# Designing a minibinder against a Micrococcales DUF6630 domain-containing protein

Target: MHEQWMRLCALLEDDPEVAPAVRRALEGSAGADPWEALIDALDEADALAYVQREDTGCELSEALARLPGAKRCGADLEVVADAWGDLTAAIGVADGLFAPHGLRLLHLPEDSEAVPLVLVPVERTEEIVALATRLGHGARPFG

Starting binder: SLKELEAEYHAIIIELSGQVKPVYERIHELKKKDLSGEEKEELEALEERAEELRAQKQGVKDEYKRVYRLRKAEEAAAQ

The predicted pose of the binder on its target:
Amino acid sequence: MHEQWMRLCALLEDDPEVAPAVRRALEGSAGADPWEALIDALDEADALAYVQREDTGCELSEALARLPGAKRCGADLEVVADAWGDLTAAIGVADGLFAPHGLRLLHLPEDSEAVPLVLVPVERTEEIVALATRLGHGARPFG
Amino acid sequence: SLKELEAEYHAIIIELSGQVKPVYERIHELKKKDLSGEEKEELEALEERAEELRAQKQGVKDEYKRVYRLRKAEEAAAQ
């Protein structure tokens, strides 16, 4: 079980502080949920686009701009900022921009109205989804 | 309760989203055409207004996130 959590952390982000945060939650630190610890750690590492269901392309673009993968690939996030429609439509536009770079967005659900998104290599998607499912969570591609 | 606070912040997020939507719609319309000097000034004002509304909305989103995390900590501690 701990190994599956540690593998999931490694698949989602290279930042060395993510895995220790999740491990502390697994070790029973003061009522910590390891899924919440993962999302918080990804957010603190600038590896998470943290948006709300009611957000538009402009807010999504700002959230995506902080991601290391988005910076490295150089995708034109103004196209996302100008996206017509609701959040789901804007995410679809963003996925289209990331696809040529071998990247895609995954939703890491919370018990809230927020929509935490992580940007990952496409080849990692199946293993991330399978691990999240075995750990009781429904990470999935948008769109 | 924390859950009630979450719902109150979410309602404010919905309200601000409703205010920004017509601003974005007008911005989109203007960006499709060759603009007069007056329309260029309108576009600038609308973009400034949208930025103001997004900043207000972001402040509420930050509070929503904080309250959500407090609720999850409270729930975990009750176990």

All structures and effects on binding here were computed, and none has been tested by experiment.

## The two helices along the target surface

Round 1 made K61→A and K65→T in the binder's second helix. K61 had formed a salt bridge with target D55, and K65 with target D43. The variant was predicted to underperform the baseline, at this point the starting design. The shorter side chains still touched target Q52 and Y50, but both salt bridges were gone, which probably mattered on so acidic a surface.

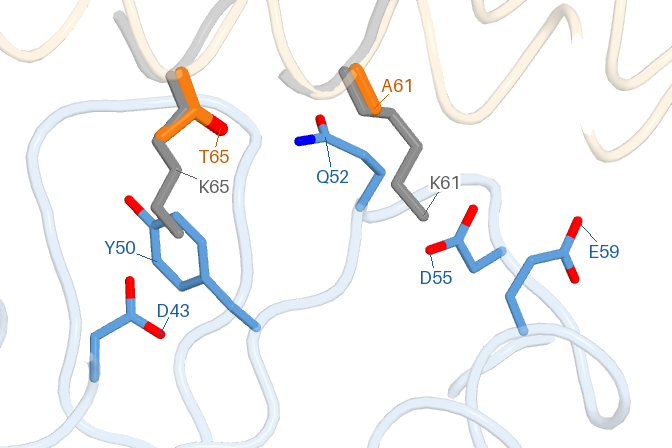
K61→A and K65→T near target D43, Y50, Q52 and D55, with old side chains gray, new ones orange and target residues blue. Only one of the repeated predictions is pictured each time, with dashes for its possible hydrogen bonds; the discussion ignores those that don't recur across predictions.

Round 2 tried Q19→K and Y24→F in the first helix. Q19 had no steady contact, while Y24 lay against target T56 and C58. Predicted affinity held steady, and the baseline stayed. K19 found no partner and F24 rested on target W84 instead, perhaps trading one contact for an equivalent.

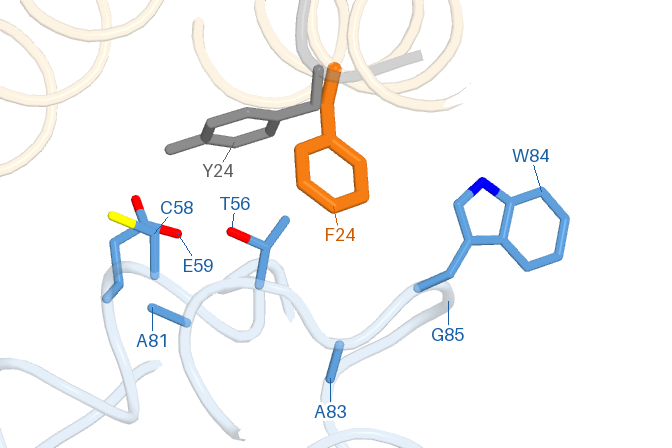
Y24→F near target T56, C58 and W84.

Round 3 combined Y24→N, Y64→S and K72→F. Besides Y24's contacts, this involved Y64, which touched target Q52, S112 and E113, and K72, which paired with target D111. I read the prediction as a loss for binding. N24 only grazed target T56, S64 lost its contacts, and F72 met target D33 and E36 without a salt bridge. Any of these could have contributed.

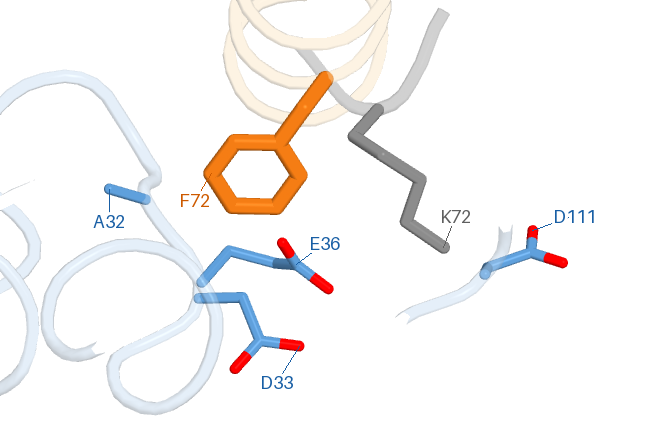
K72→F near target D33, E36 and D111.

## Around target E54

Round 4 tested I14→R, at a residue resting on target E54. The modelled binder performed like the baseline, which was retained. R14 touched E54 too but formed no salt bridge, so its charge apparently added little.

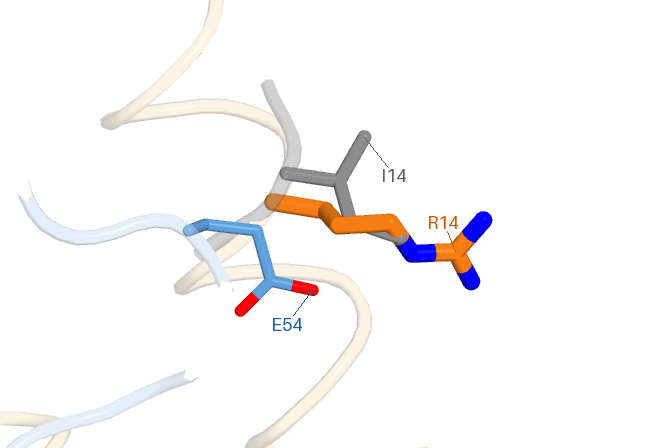
I14→R beside target E54.

Round 5 made H10→Y. H10 had hydrogen-bonded to target E54 and lain against both it and E113. Computed affinity was about the same, and the change was set aside. Y10 kept only the E113 contact, suggesting that a ring here could manage without the hydrogen bond.

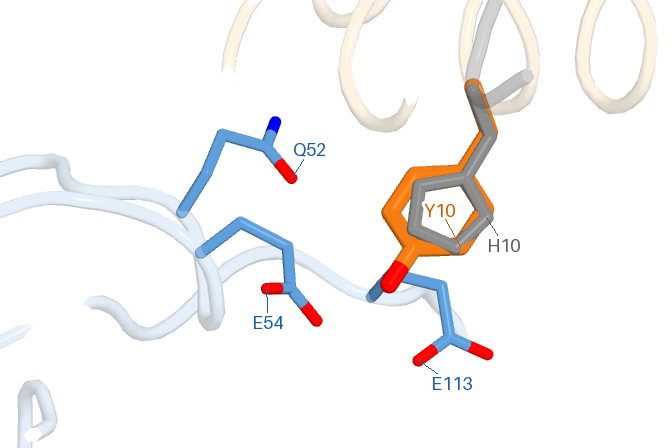
H10→Y near target Q52, E54 and E113.

Round 6 introduced K57→P, K61→R and A76→P. K57 had bridged target D55 and E59 and bonded to the E54 backbone, K61 had paired with D55, and A76 had brushed target G31 and A32. To my eye, the prediction was a setback. R61 kept its salt bridge, but neither proline held a contact. Proline also disrupts helices, making P57 a plausible but unproven cause.

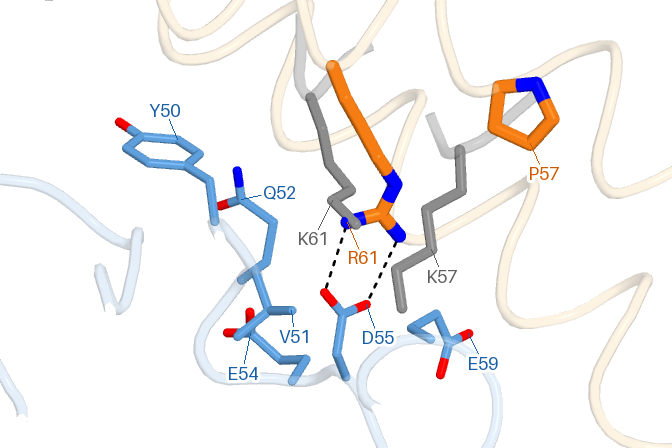
K57→P and K61→R near target E54, D55 and E59.

Round 7 revisited H10→Y, beside target E54 and E113, together with E25→D, at a residue that scarcely reached target W84. The pair was predicted to outperform the baseline and replaced it. This time Y10 kept all of histidine's contacts, while D25 remained marginal. Since H10→Y alone had been neutral, the gain may have come from D25 or from the combination, and the contacts did not settle which.

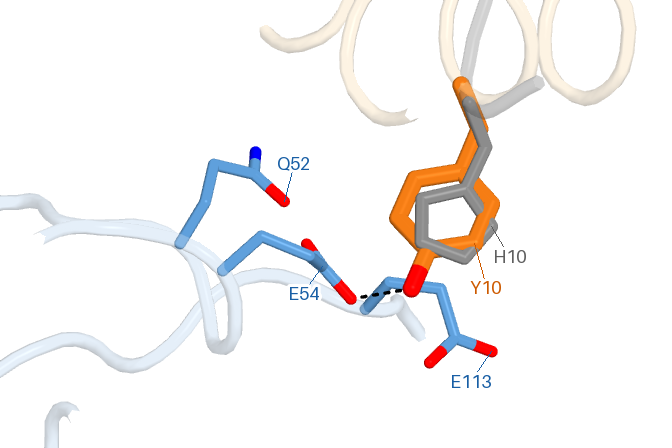
H10→Y near target Q52, E54 and E113.

## The acidic patches and neighboring loops

Round 8 made R54→E and K65→L, replacing the binder's salt-bridge partners for target E62 and D43. Predicted affinity fell sharply. Both bridges vanished, and the binder's new E54 sat near the like-charged target E59, although L65 still touched target Y50. Lost attraction and added repulsion probably acted together.

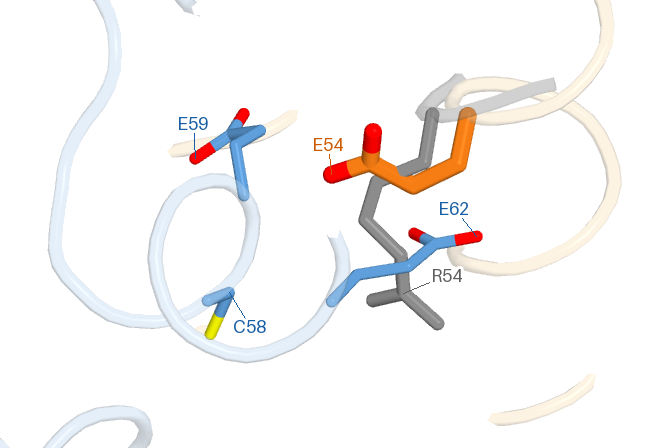
Binder R54→E near target C58, E59 and E62.

Round 9 tried Y68→R and R69→Q. Y68 had nestled against target E36 and the E110–S112 loop, hydrogen-bonding to E36 and the D111 backbone, while R69 bridged target D40 and D43. As I saw it, this was a large predicted loss. The variant could not be placed reliably on the target, so its contacts were unknown. Arginine may have been a poor substitute for the ring, and glutamine could not supply R69's charge.

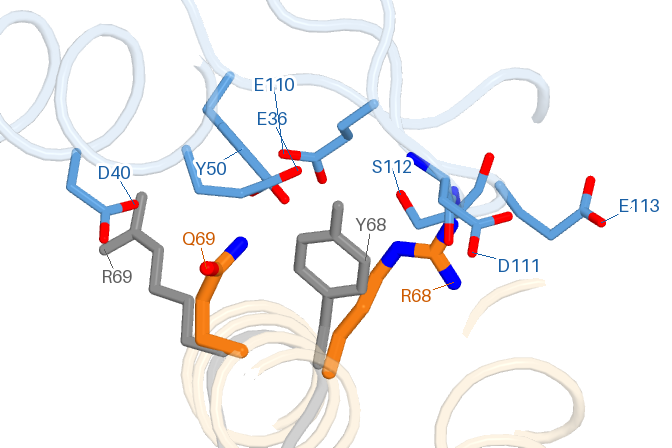
Y68→R and R69→Q, laid onto the earlier design's pose, near target E36, D40 and D111.

Round 10 tested Y10→T alone, at the ring touching target E54 and E113. The binder was predicted to fall far below the baseline. T10 barely reached E113 and lost E54. Because both histidine and tyrosine had served here, threonine was probably too short to fill the space.

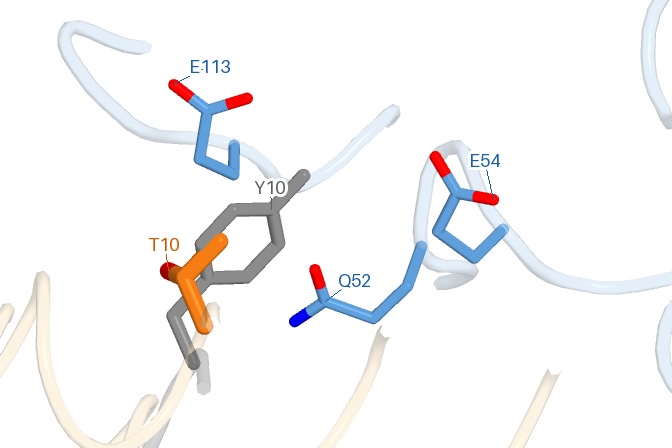
Y10→T near target Q52, E54 and E113.

Round 11 combined S17→R, K57→H and Y68→H. S17 had rested on target E54, K57 had bridged target D55 and E59, and Y68 had held target E36 and the D111 loop. Computed affinity dropped steeply, and no dependable binding arrangement emerged. Crowding at position 17, lost charge at 57 and a smaller ring at 68 were all possible reasons.

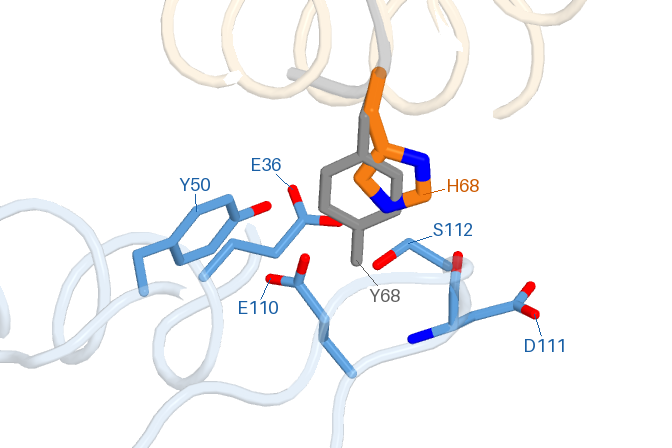
Y68→H near target E36, E110, D111 and S112.

## The first helix and target W84

Round 12 made H28→Y, at a residue lying on target W84. I took the prediction as a non-event, and the baseline stood. Y28 lay on W84 as well, so either ring seemed adequate.

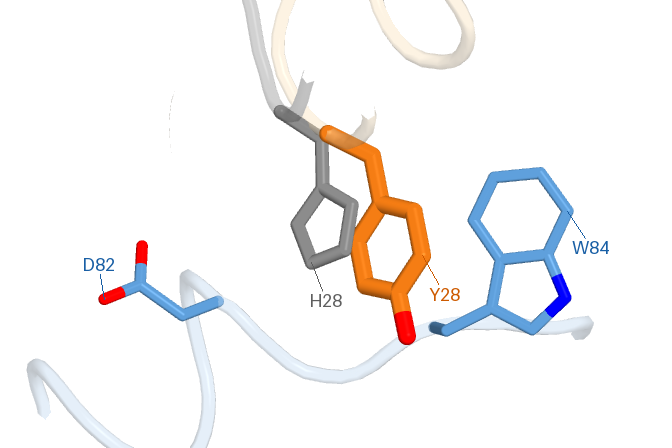
H28→Y near target D82 and W84.

Round 13 tested I12→Q, at a position without steady target contact. The variant was predicted to match the baseline and was not kept. Q12 found no partner either, which probably explained the indifference.

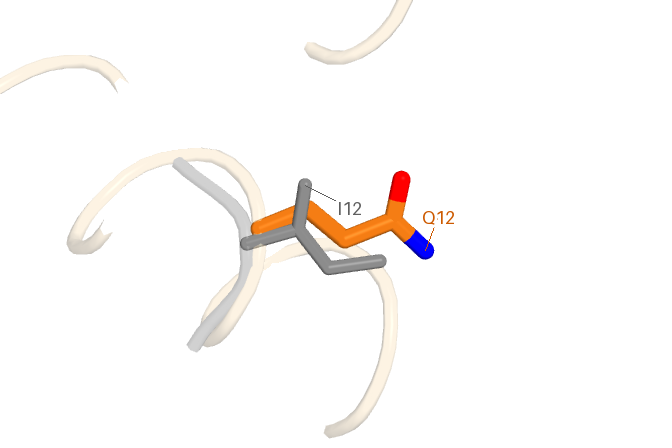
I12→Q, with no target residue close enough to draw.

Round 14 joined I12→Q and H28→Y with K21→N. Of the old residues, only H28 had a steady contact, with target W84. Predicted affinity rose, and all three changes entered the baseline. Y28 stayed on W84, and N21 hydrogen-bonded to the backbone of target E54, while binder K57 lost its bond to that backbone and Y24 left target T56. The other two changes had been neutral singly, which pointed to N21, though it was never tested alone.

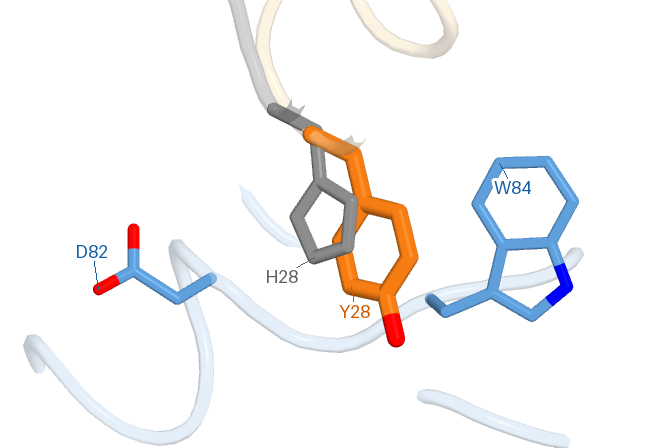
H28→Y near target D82 and W84.

## From target Y50 to E62

Round 15 introduced D25→V, Y64→L and K65→M. D25 by now rested on target W84, Y64 touched target Q52 and S112 and bonded to the E113 backbone, and K65 paired with target D43. I counted the prediction as a loss. V25 lost contact, L64 only skimmed Q52, and M65 touched target Y50 without a salt bridge. Binder N21 and K31 also lost their polar contacts, so the cost was probably shared.

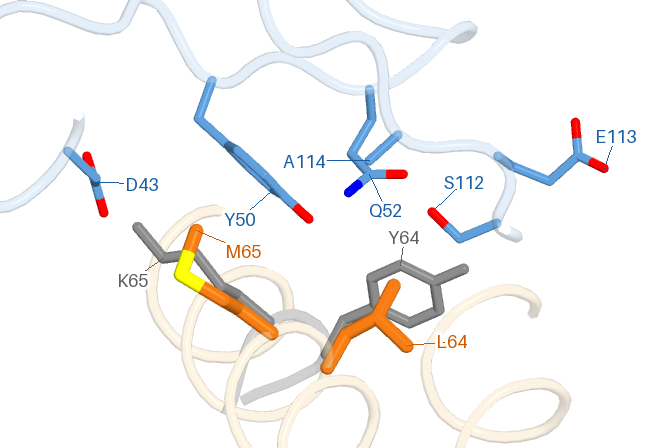
Y64→L and K65→M near target D43, Y50, Q52 and E113.

Round 16 made S17→E, R54→F and K61→A. S17 had touched target E54, while R54 and K61 had bridged target E62 and D55. The variant was predicted to do far worse than the baseline, and its position on the target was uncertain. Removing two positive charges and adding a negative one likely made it a poor match for these acidic residues.

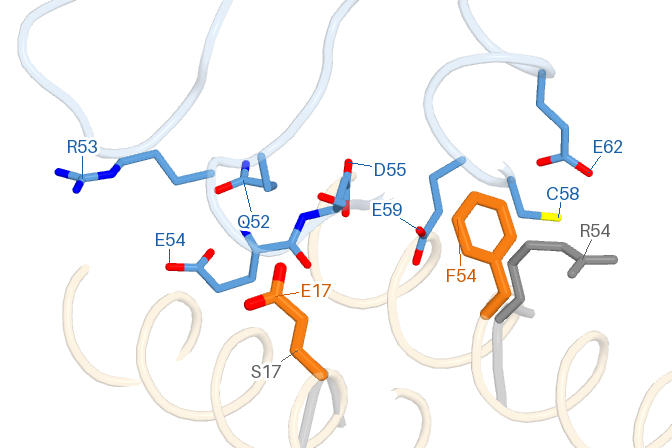
S17→E and R54→F, laid onto the earlier design's pose, near target E54, E59 and E62.

Round 17 tested Y24→H, where tyrosine now lay against target C58 and E59. Computed affinity rose, and the change was kept. H24 stayed on C58 and gained a hydrogen bond to target T56. A compact polar ring seemed to fit here, since phenylalanine could not make that bond and asparagine had hardly reached T56.

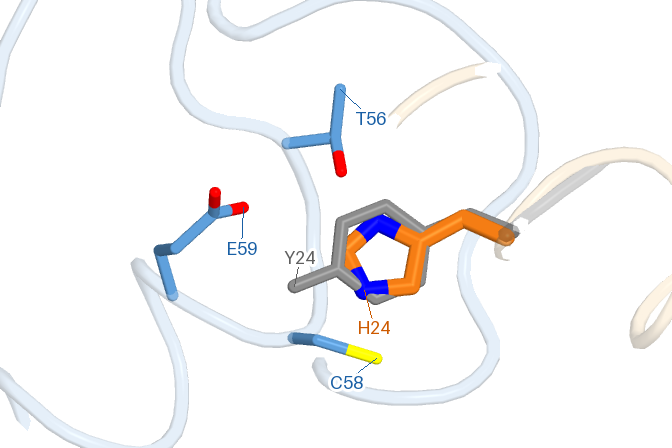
Y24→H near target T56, C58 and E59.

## What this target wants from a binder

The best design carried H10→Y, I12→Q, K21→N, Y24→H, E25→D and H28→Y. It was predicted to bind far better than the start, with a confidently modelled interface.

Final binder: SLKELEAEYYAQIIELSGQVNPVHDRIYELKKKDLSGEEKEELEALEERAEELRAQKQGVKDEYKRVYRLRKAEEAAAQ

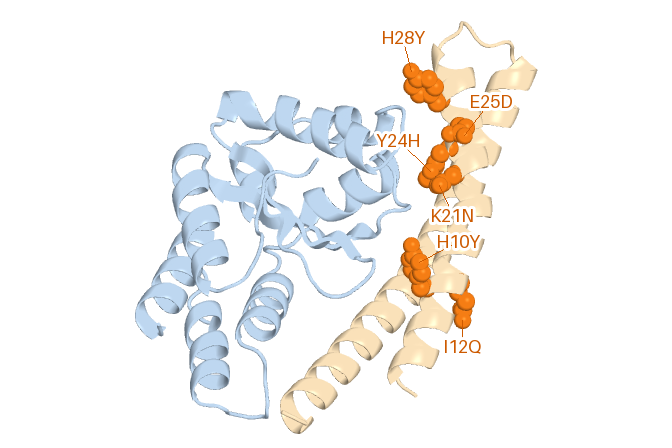
The final complex, with the target pale blue, the binder pale orange and the changed side chains as orange spheres.

The predictions favored positive side chains along the binder's second helix: R54 for target E62, K57 and K61 for D55 and E59, K65 and R69 for D43 and D40, and R71 and K72 for D111. They also favored keeping Y64 and Y68 against the target's E110–E113 loop. These positions were only changed in groups, and R71 not at all, so their individual worth remained uncertain.

On the first helix, the clearest preferences were a ring at position 10, beside target E54 and E113, and histidine at 24, bonding to target T56. N21 and D25 arrived in favorable combinations. Either histidine or tyrosine at 28 suited target W84, and positions 12, 14 and 19 tolerated the changes tried.

The predictions argued against shrinking position 10, replacing the second helix's tyrosines, removing or reversing its positive charges, and putting proline within it.